Mutational analysis of a minibinder against a bacterial carrier domain-containing protein

The target was a bacterial carrier domain-containing protein, possibly a single domain of it.

Target sequence: MEELLTKVRTAFQSAFSIDPQTVTIDTVPSDVPAWDSMGHVTLASSLEQAFGLTFDVDDLMAMEDVKSICRVVQSKLGQVQRA

Starting minibinder sequence: SNFLRVIRQKLLPKLEKVHGPLKAFVRDVEDAAADADGSEDEDEAELDKLVDAVEEELAADGELDELERAVLRRLIKLFRWWGKRKLREIRRRR

The predicted pose of the binder on its target:
């Protein structure tokens, strides 16, 4: 969990140029001004790079907050490991 | 082939045509929520009309192939979802 959050924080830093330490499991879009519809696409791209994953639109729509991002990433990583 | 790679390389300028009006609409709803008796359902319906109109304009764009159009359609779905989420957040703050 902590390693996963560290990579998520790196993705937020890359996408929005913010202090990664401000990103917590409770962070929601209203906490991050740059996290709008265009920013969501940018963040998803940064997450792909940070985790070596690929996301589709259904994955992006499930990423409602940091908690949801972590859940989606964990699910995708679990699928890669089983494959 | 990557959904997000196609977005970054070719579709961003076209998405700005959706993003700008969508952002302005959400801002107008936020401003009016202090003074107006609006409902979330009516706001979402108006948002849908706005996005539908932009989507129709972009569908007529002859620069995109079938794959790129499919990607753009999914992006517009994402932006519509994001806009509706913002409207719900505004109403929750009332």
């Amino acid at each position: 969990m902590e390693e996963l959050l560290t990579k998520v924080r790196t993705a937020f830093q890359s996408a929005f140029s913010i202090d990664p330490q401000t990103v917590t499991i409770d962070t929601v879009p209203s906490d991050v001004p740059a996290w709008d519809s265009m920013g969501h696409v940018t963040l998803a791209s940064s997450l792909e790079q940070a985790f070596g994953l690929t996301f589709d639109v259904d994955d992006l729509m499930a990423m409602e907050d940091v908690k949801s991002i972590c859940r989606v990433v964990q699910s995708k990583l679990g699928q890669v490991q089983r494959a | 082939s990557n959904f997000l790679r196609v977005i970054r390389q070719k579709l961003l300028p076209k998405l700005e045509k959706v993003h700008g009006p969508l952002k302005a609409f959400v801002r107008d709803v936020e401003d009016a929520a202090a003074d107006a008796d609006g409902s979330e359902d009516e706001d979402e319906a108006e948002l849908d009309k706005l996005v539908d109109a932009v989507e129709e304009e972009l569908a007529a764009d002859g620069e995109l192939d079938e794959l790129e159009r499919a990607v753009l359609r999914r992006l517009i779905k994402l932006f519509r979802w994001w806009g509706k989420r913002k409207l719900r957040e505004i109403r929750r703050r009332r």

All structures and binding effects described here were computed, and none was measured.

(1) L78Y replaced a leucine on the binder's third helix that lay against the target's His40, Leu60 and Met61. Predicted affinity after the mutation stood above that of the starting design. Tyr78 left Met61 but packed against the target's Ser37, His40, Val41 and Leu60 and hydrogen-bonded to the Ser37 backbone, while binder Lys77 gained a salt bridge to target Asp58. Tyrosine probably suited this site by combining a broad nonpolar ring with a hydroxyl able to reach the backbone. This variant became the parent sequence, the basis for further mutation and comparison.

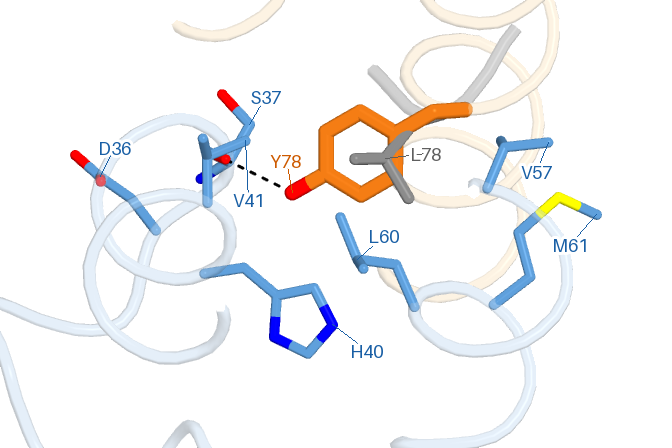
L78Y, with the old side chain in gray, the new one in orange, and target residues including Ser37, His40, Val41 and Leu60 in blue. Dashes in these pictures mark polar contacts in a single prediction; a bond that most other predictions lack is treated as absent in the text.

(2) L4R and Y78Q together replaced the first-helix Leu4, which rested on the target's Ala44, Ser45 and Glu48, and the newly introduced tyrosine. The variant's predicted engagement with the target faded sharply, and it was set aside. No reliable binding arrangement emerged. Both mutations put polar side chains where nonpolar surface had been packed, so either could have been responsible.

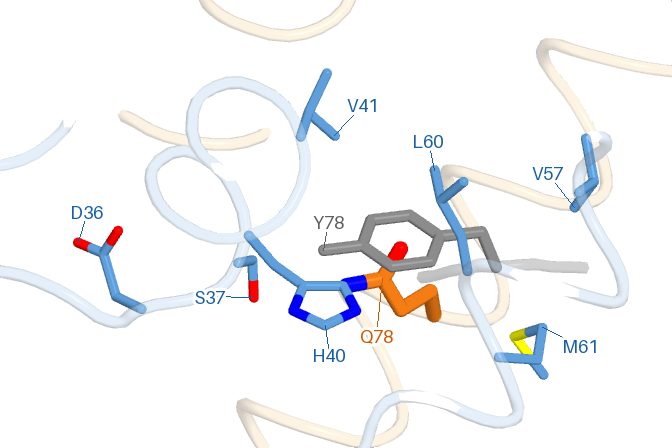
Y78Q, with target residues including Ser37, His40, Val41 and Leu60.

(3) H19S and K23E altered two first-helix residues. His19 had contacted the target's Asp36 and Met38 and hydrogen-bonded to Ser37, and Lys23 had formed a salt bridge with Asp36. Carrying both mutations, the binder was predicted to bind better than the parent sequence, which it replaced. Ser19 retained only the Met38 contact, and Tyr78 lost its packing against Ser37. Glu23, however, hydrogen-bonded to both the side chain and backbone of Ser37. These bonds may have outweighed the like charge now placed beside Asp36, although the two mutations were not assessed separately.

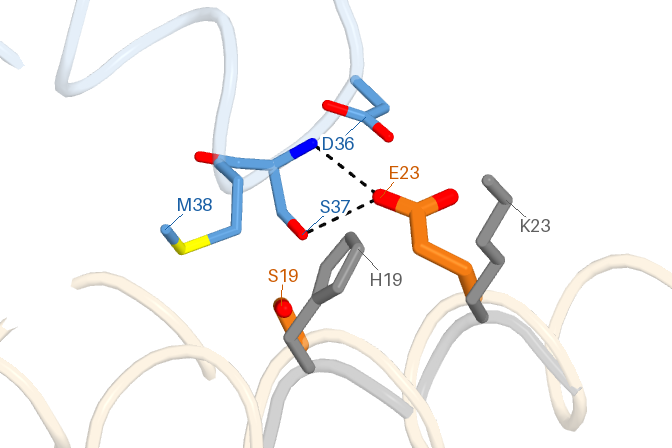
H19S and K23E, with the target's Asp36, Ser37 and Met38.

(4) R74G removed a third-helix side chain that paired with the target's Asp56 and lay against Val57. The mutation did not appreciably move predicted binding, and Arg74 was retained. Gly74 only grazed Val57, and binder Arg8 also lost its salt bridge to target Glu48. These ion pairs apparently contributed little, as is common when charges remain exposed to water.

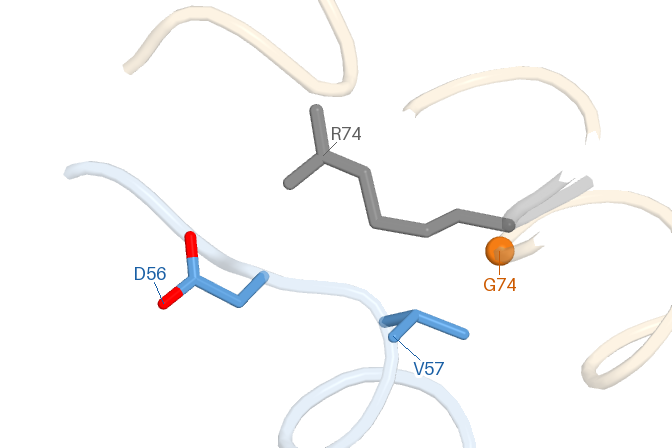
R74G, with the target's Asp56 and Val57.

(5) K77R and Y78R changed adjacent third-helix residues. Lys77 had contacted the target's Asp58 and Met61, and Tyr78 had occupied the site formed by Ser37, His40, Val41 and Leu60. Relative to the parent sequence, the pair was predicted to be highly detrimental to binding and was discarded. The variant could not be placed on the target with confidence. Arginine at 78 seemed the likelier cause, since it brought a charge to a largely nonpolar site, but this variant alone could not establish that.

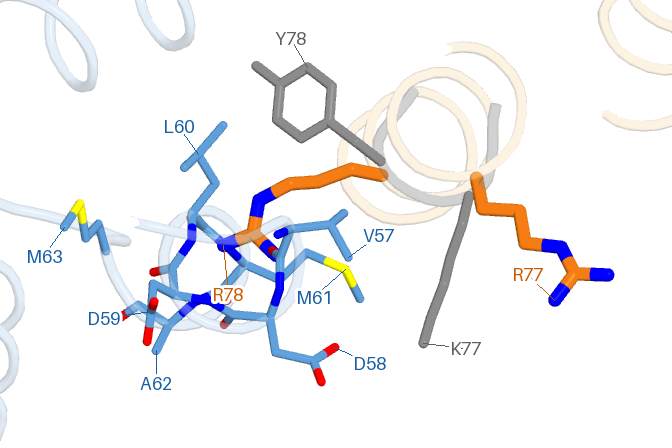
Y78R and K77R, laid onto the earlier design's pose, with target residues including Asp58, Leu60 and Met61.

(6) R8Q and E23V were both on the first helix, where Arg8 hydrogen-bonded to the target's Ser45 and paired with Glu48, and Glu23 bonded to Ser37. Computed affinity after these mutations fell far below that of the parent sequence, which was kept. Gln8 made only glancing contact with the target's Val41, Thr42 and Ser45, and Val23 made none that persisted. Glutamine's shorter reach and valine's inability to form side-chain hydrogen bonds could each have contributed.

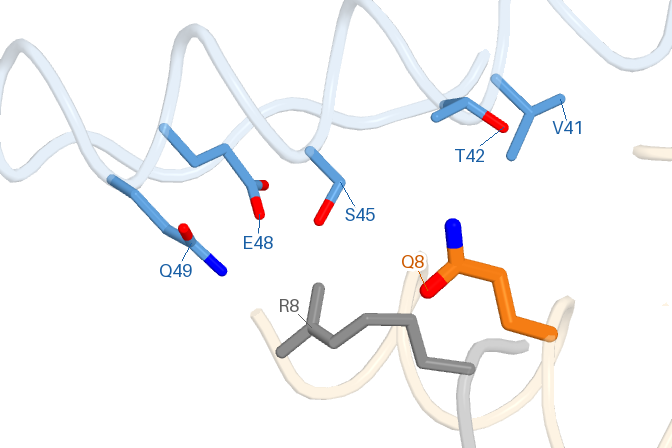
R8Q, with the target's Val41, Thr42, Ser45, Glu48 and Gln49.

(7) R5K exchanged basic residues at a first-helix position that had no stable contact with the target. The variant's modelled engagement remained steady, and it was not adopted. Lys5 likewise stayed clear of the target. Binder Ser1 lost its hydrogen bond to the backbone of target Phe55, suggesting that this terminal bond was dispensable.

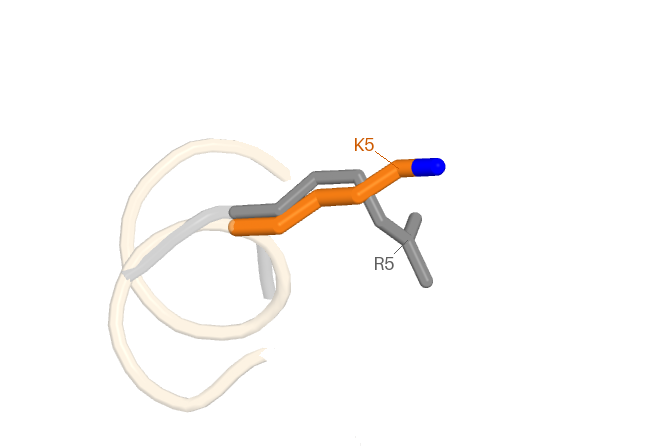
R5K, with no target residue near enough to be drawn.

(8) F3R and W82S removed two aromatic side chains. Phe3, on the first helix, had covered the target's Asp56 and Val57, and Trp82, on the third, had lain across Trp35, Asp36, Ser37 and His40. With both mutations, the binder was expected to bind far worse than the parent sequence, and neither was kept. Arg3 found no lasting partner, and Ser82 made only a hydrogen bond to Ser37. The binder shifted, bringing its Tyr78 onto target Met61 and its Phe79 onto Val41, while its Leu4 left Ala44 and Glu48. Losing aromatic packing at separate parts of the interface probably unseated it.

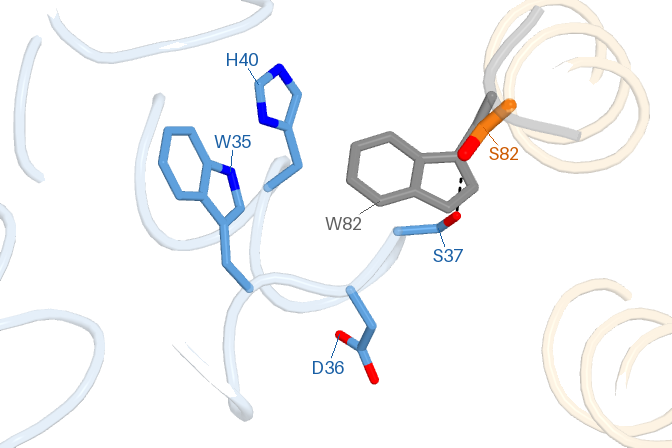
W82S, with the target's Trp35, Asp36, Ser37 and His40.

(9) W82Q changed the same tryptophan alone, again removing the ring that spanned the target's Trp35 to Ser37 and His40. The mutation severely impaired predicted binding and was rejected. Gln82 scarcely reached Ser37, and binder Tyr78 lost contact with target Val41, although binder Leu12 gained contact with Met38. Together with the serine variant, this suggested that the site needed a broad ring, for which a smaller polar side chain could not substitute.

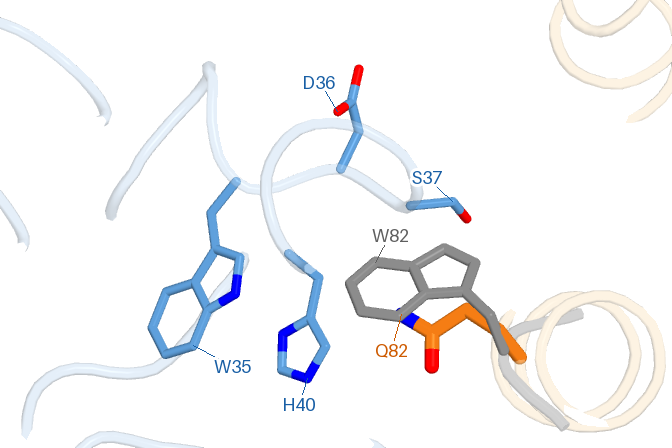
W82Q, with the target's Trp35, Asp36, Ser37 and His40.

(10) L15I altered the branching of a first-helix residue that lay against the target's Met38. Relative to the parent sequence, it was predicted to be neutral, and leucine stayed. Ile15 kept the contact, plausibly because the flexible methionine could accommodate either isomer.

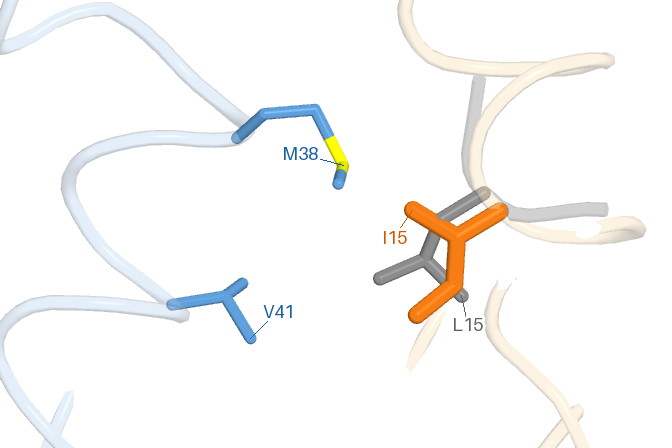
L15I, with the target's Met38 and Val41.

(11) K77R was next made alone, replacing the lysine that paired with the target's Asp58 and touched Met61. Predicted affinity after this mutation exceeded that of the parent sequence, and it was carried forward. Arg77 kept the salt bridge but no longer packed against Met61. Its guanidinium group may have offered the carboxylate better hydrogen-bonding geometry. The result also implicated Y78R, alone or in combination, in the predicted loss seen in variant 5.

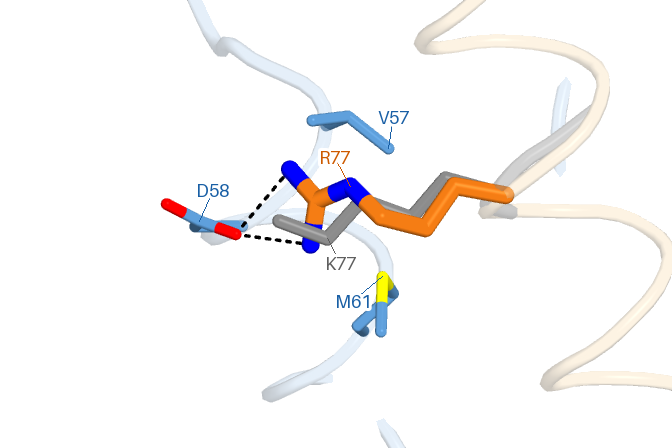
K77R, with the target's Val57, Asp58 and Met61.

(12) L15A and F79W shortened the first-helix leucine beside the target's Met38 and enlarged a third-helix phenylalanine that rested on Ser37. The variant's predicted engagement weakened, and the parent sequence was retained. Ala15 still touched Met38, whereas Trp79 had no consistent contact with the target. Alanine may have buried less of the methionine, or the larger ring may have fitted poorly, but the effects could not be separated.

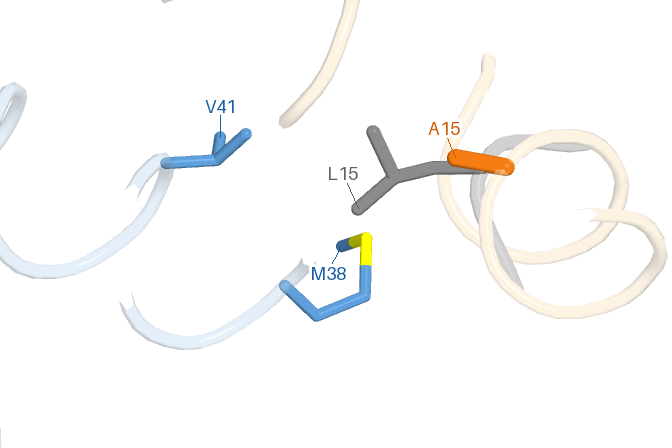
L15A, with the target's Met38 and Val41.

(13) E23V and F79W combined mutations at two positions that contacted the target's Ser37, Glu23 by hydrogen bonding and Phe79 by packing. Carrying them, the binder was predicted to bind much worse than the parent sequence, so both were dropped. Val23 again lacked a stable contact, and Trp79 only brushed Ser37 and Met38. The binder's Leu12 and Val26 now met Met38, and the Val26 backbone bonded to Ser37, while its Ser19 left Met38 and its Arg8 lost the pairing with Glu48. Both variants containing Val23 had suffered large predicted losses, consistent with a role for the Glu23 hydrogen bonds, although E23V was never made alone.

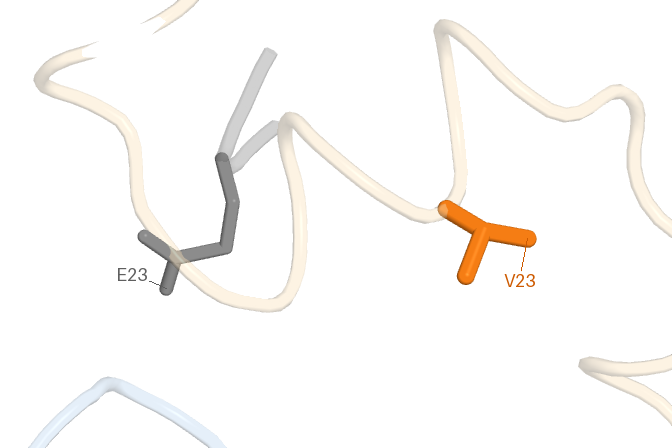
E23V, with the old binder laid onto the new pose and no target residue near enough to be drawn.

(14) E16D removed one methylene group from a first-helix glutamate that lay against the target's Met38. The mutation impaired predicted binding and was not retained. Asp16 no longer held contact with the target. Because the charge was unchanged, the loss probably reflected shorter reach, although aspartate's lower helix propensity may also have mattered.

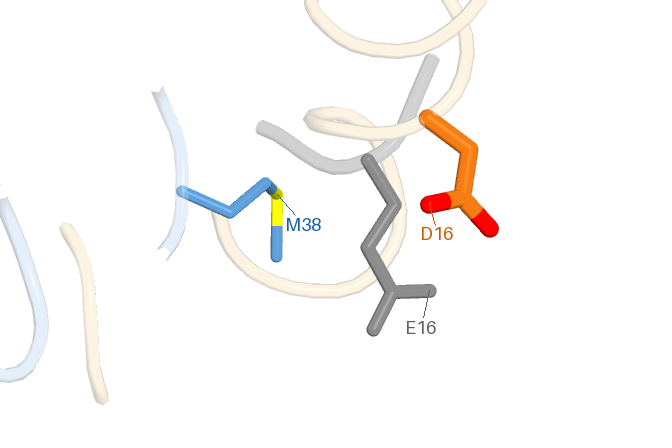
E16D, with the target's Met38.

(15) K14H and E16R replaced a first-helix lysine that had no persistent target contact and the same glutamate beside the target's Met38. The pair was predicted to benefit binding, and the variant became the parent sequence. His14 remained out of contact, while Arg16 packed against Met38. Arginine's long aliphatic stem may have suited the methionine, and its charge the acidic target. This agreed with the aspartate result, but an indirect contribution from His14 could not be excluded.

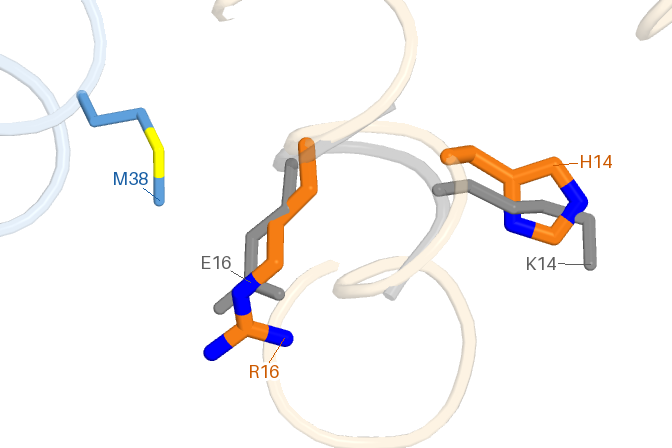
E16R and K14H, with the target's Met38.

(16) L75Y enlarged a third-helix leucine that had no regular contact with the target. Computed affinity after the mutation stood far below that of the parent sequence, and leucine was kept. Tyr75 made only marginal contact with the target's Met38 and Val41, while binder Arg16 lost Met38 and binder Phe79 lost Ser37. The ring may have crowded the space between the binder's helices and disturbed the residues facing the target.

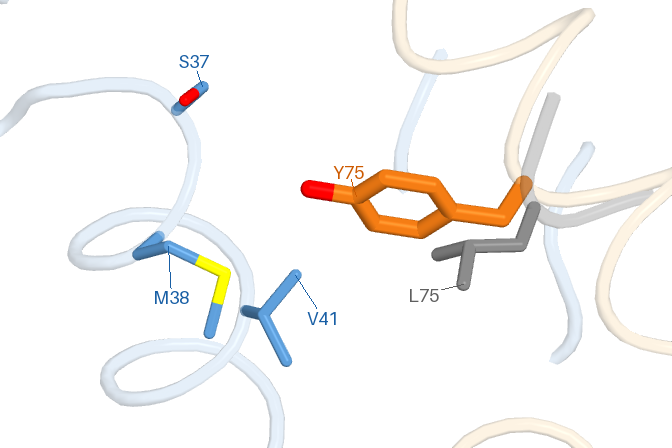
L75Y, with the target's Ser37, Met38 and Val41.

(17) A60S added a hydroxyl on the binder's second helix, at a position that did not engage the target. The variant's predicted engagement was essentially unchanged, and it was not carried forward. Ser60 made no contact either, which probably explained the lack of effect.

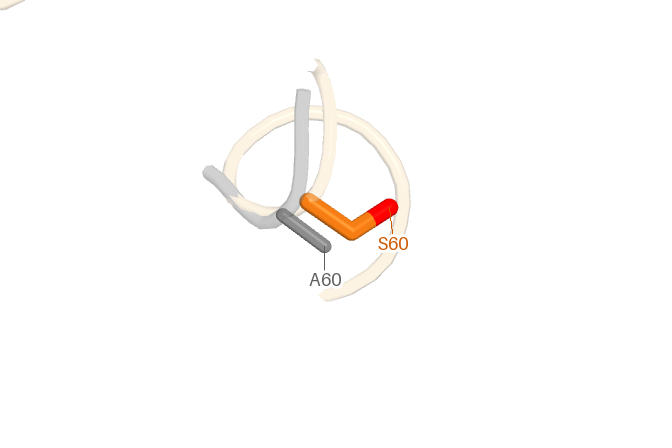
A60S, with no target residue near enough to be drawn.

(18) K49R replaced another second-helix residue without a stable target contact. Carrying it, the binder was expected to bind like the parent sequence, which was retained. Arg49 preserved the charge and also remained outside the interface, so it presumably had little means of influencing binding.

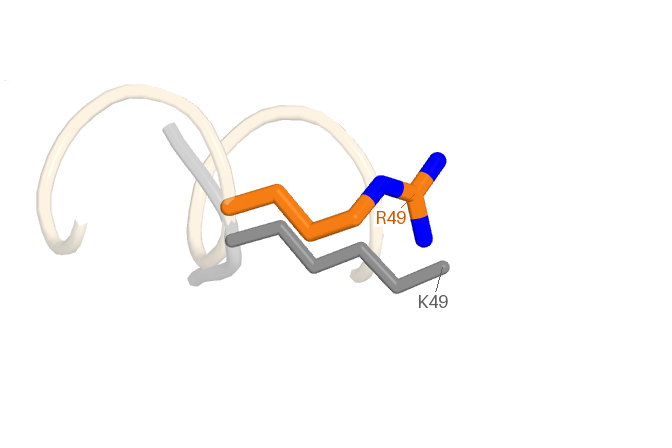
K49R, with no target residue near enough to be drawn.

The best design overall was variant 15, which carried K14H, E16R, H19S, K23E, K77R and L78Y. Its interface was modelled with confidence, and it was predicted to bind far better than the starting design.

Final sequence: SNFLRVIRQKLLPHLRKVSGPLEAFVRDVEDAAADADGSEDEDEAELDKLVDAVEEELAADGELDELERAVLRRLIRYFRWWGKRKLREIRRRR

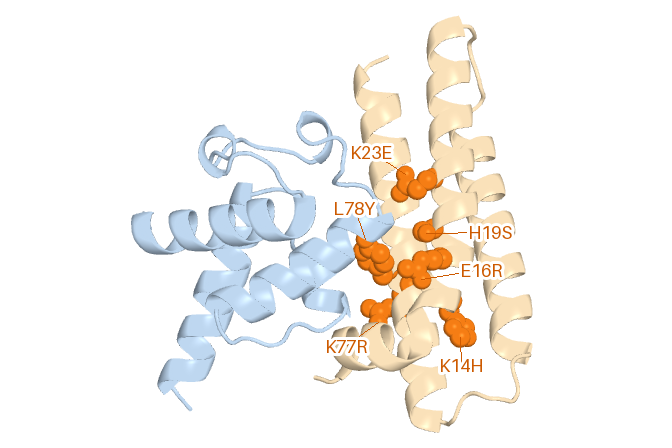
The final complex, with the target in pale blue, the binder in pale orange, and side chains that differ from the start as orange spheres.

Taken together, the predictions favored a binder whose first and third helices enclosed the target's surface from Trp35 to Val41. The clearest preferences were for aromatic side chains on the third helix: tryptophan at 82, over the target's Pro29, Trp35 to Ser37 and His40, and tyrosine at 78, against His40, Val41 and Leu60 and bonded to the Ser37 backbone. Beside them, arginine was preferred to lysine at 77, opposite target Asp58. On the first helix, the predictions favored a long side chain at 16 and accepted leucine or isoleucine at 15, all against target Met38. Glutamate at 23, accompanied by serine at 19, supplied hydrogen bonds to target Ser37. The binder's Phe3, Leu4, Arg8 and Phe79 also appeared worth preserving, although each was changed only alongside another residue.

The predictions disfavored smaller polar residues at binder position 82, aspartate at 16 and tyrosine at 75, as well as combinations containing glutamine or arginine at 78, valine at 23 or tryptophan at 79. They were indifferent to removal of the Arg74 side chain and to conservative changes at 5, 49 and 60.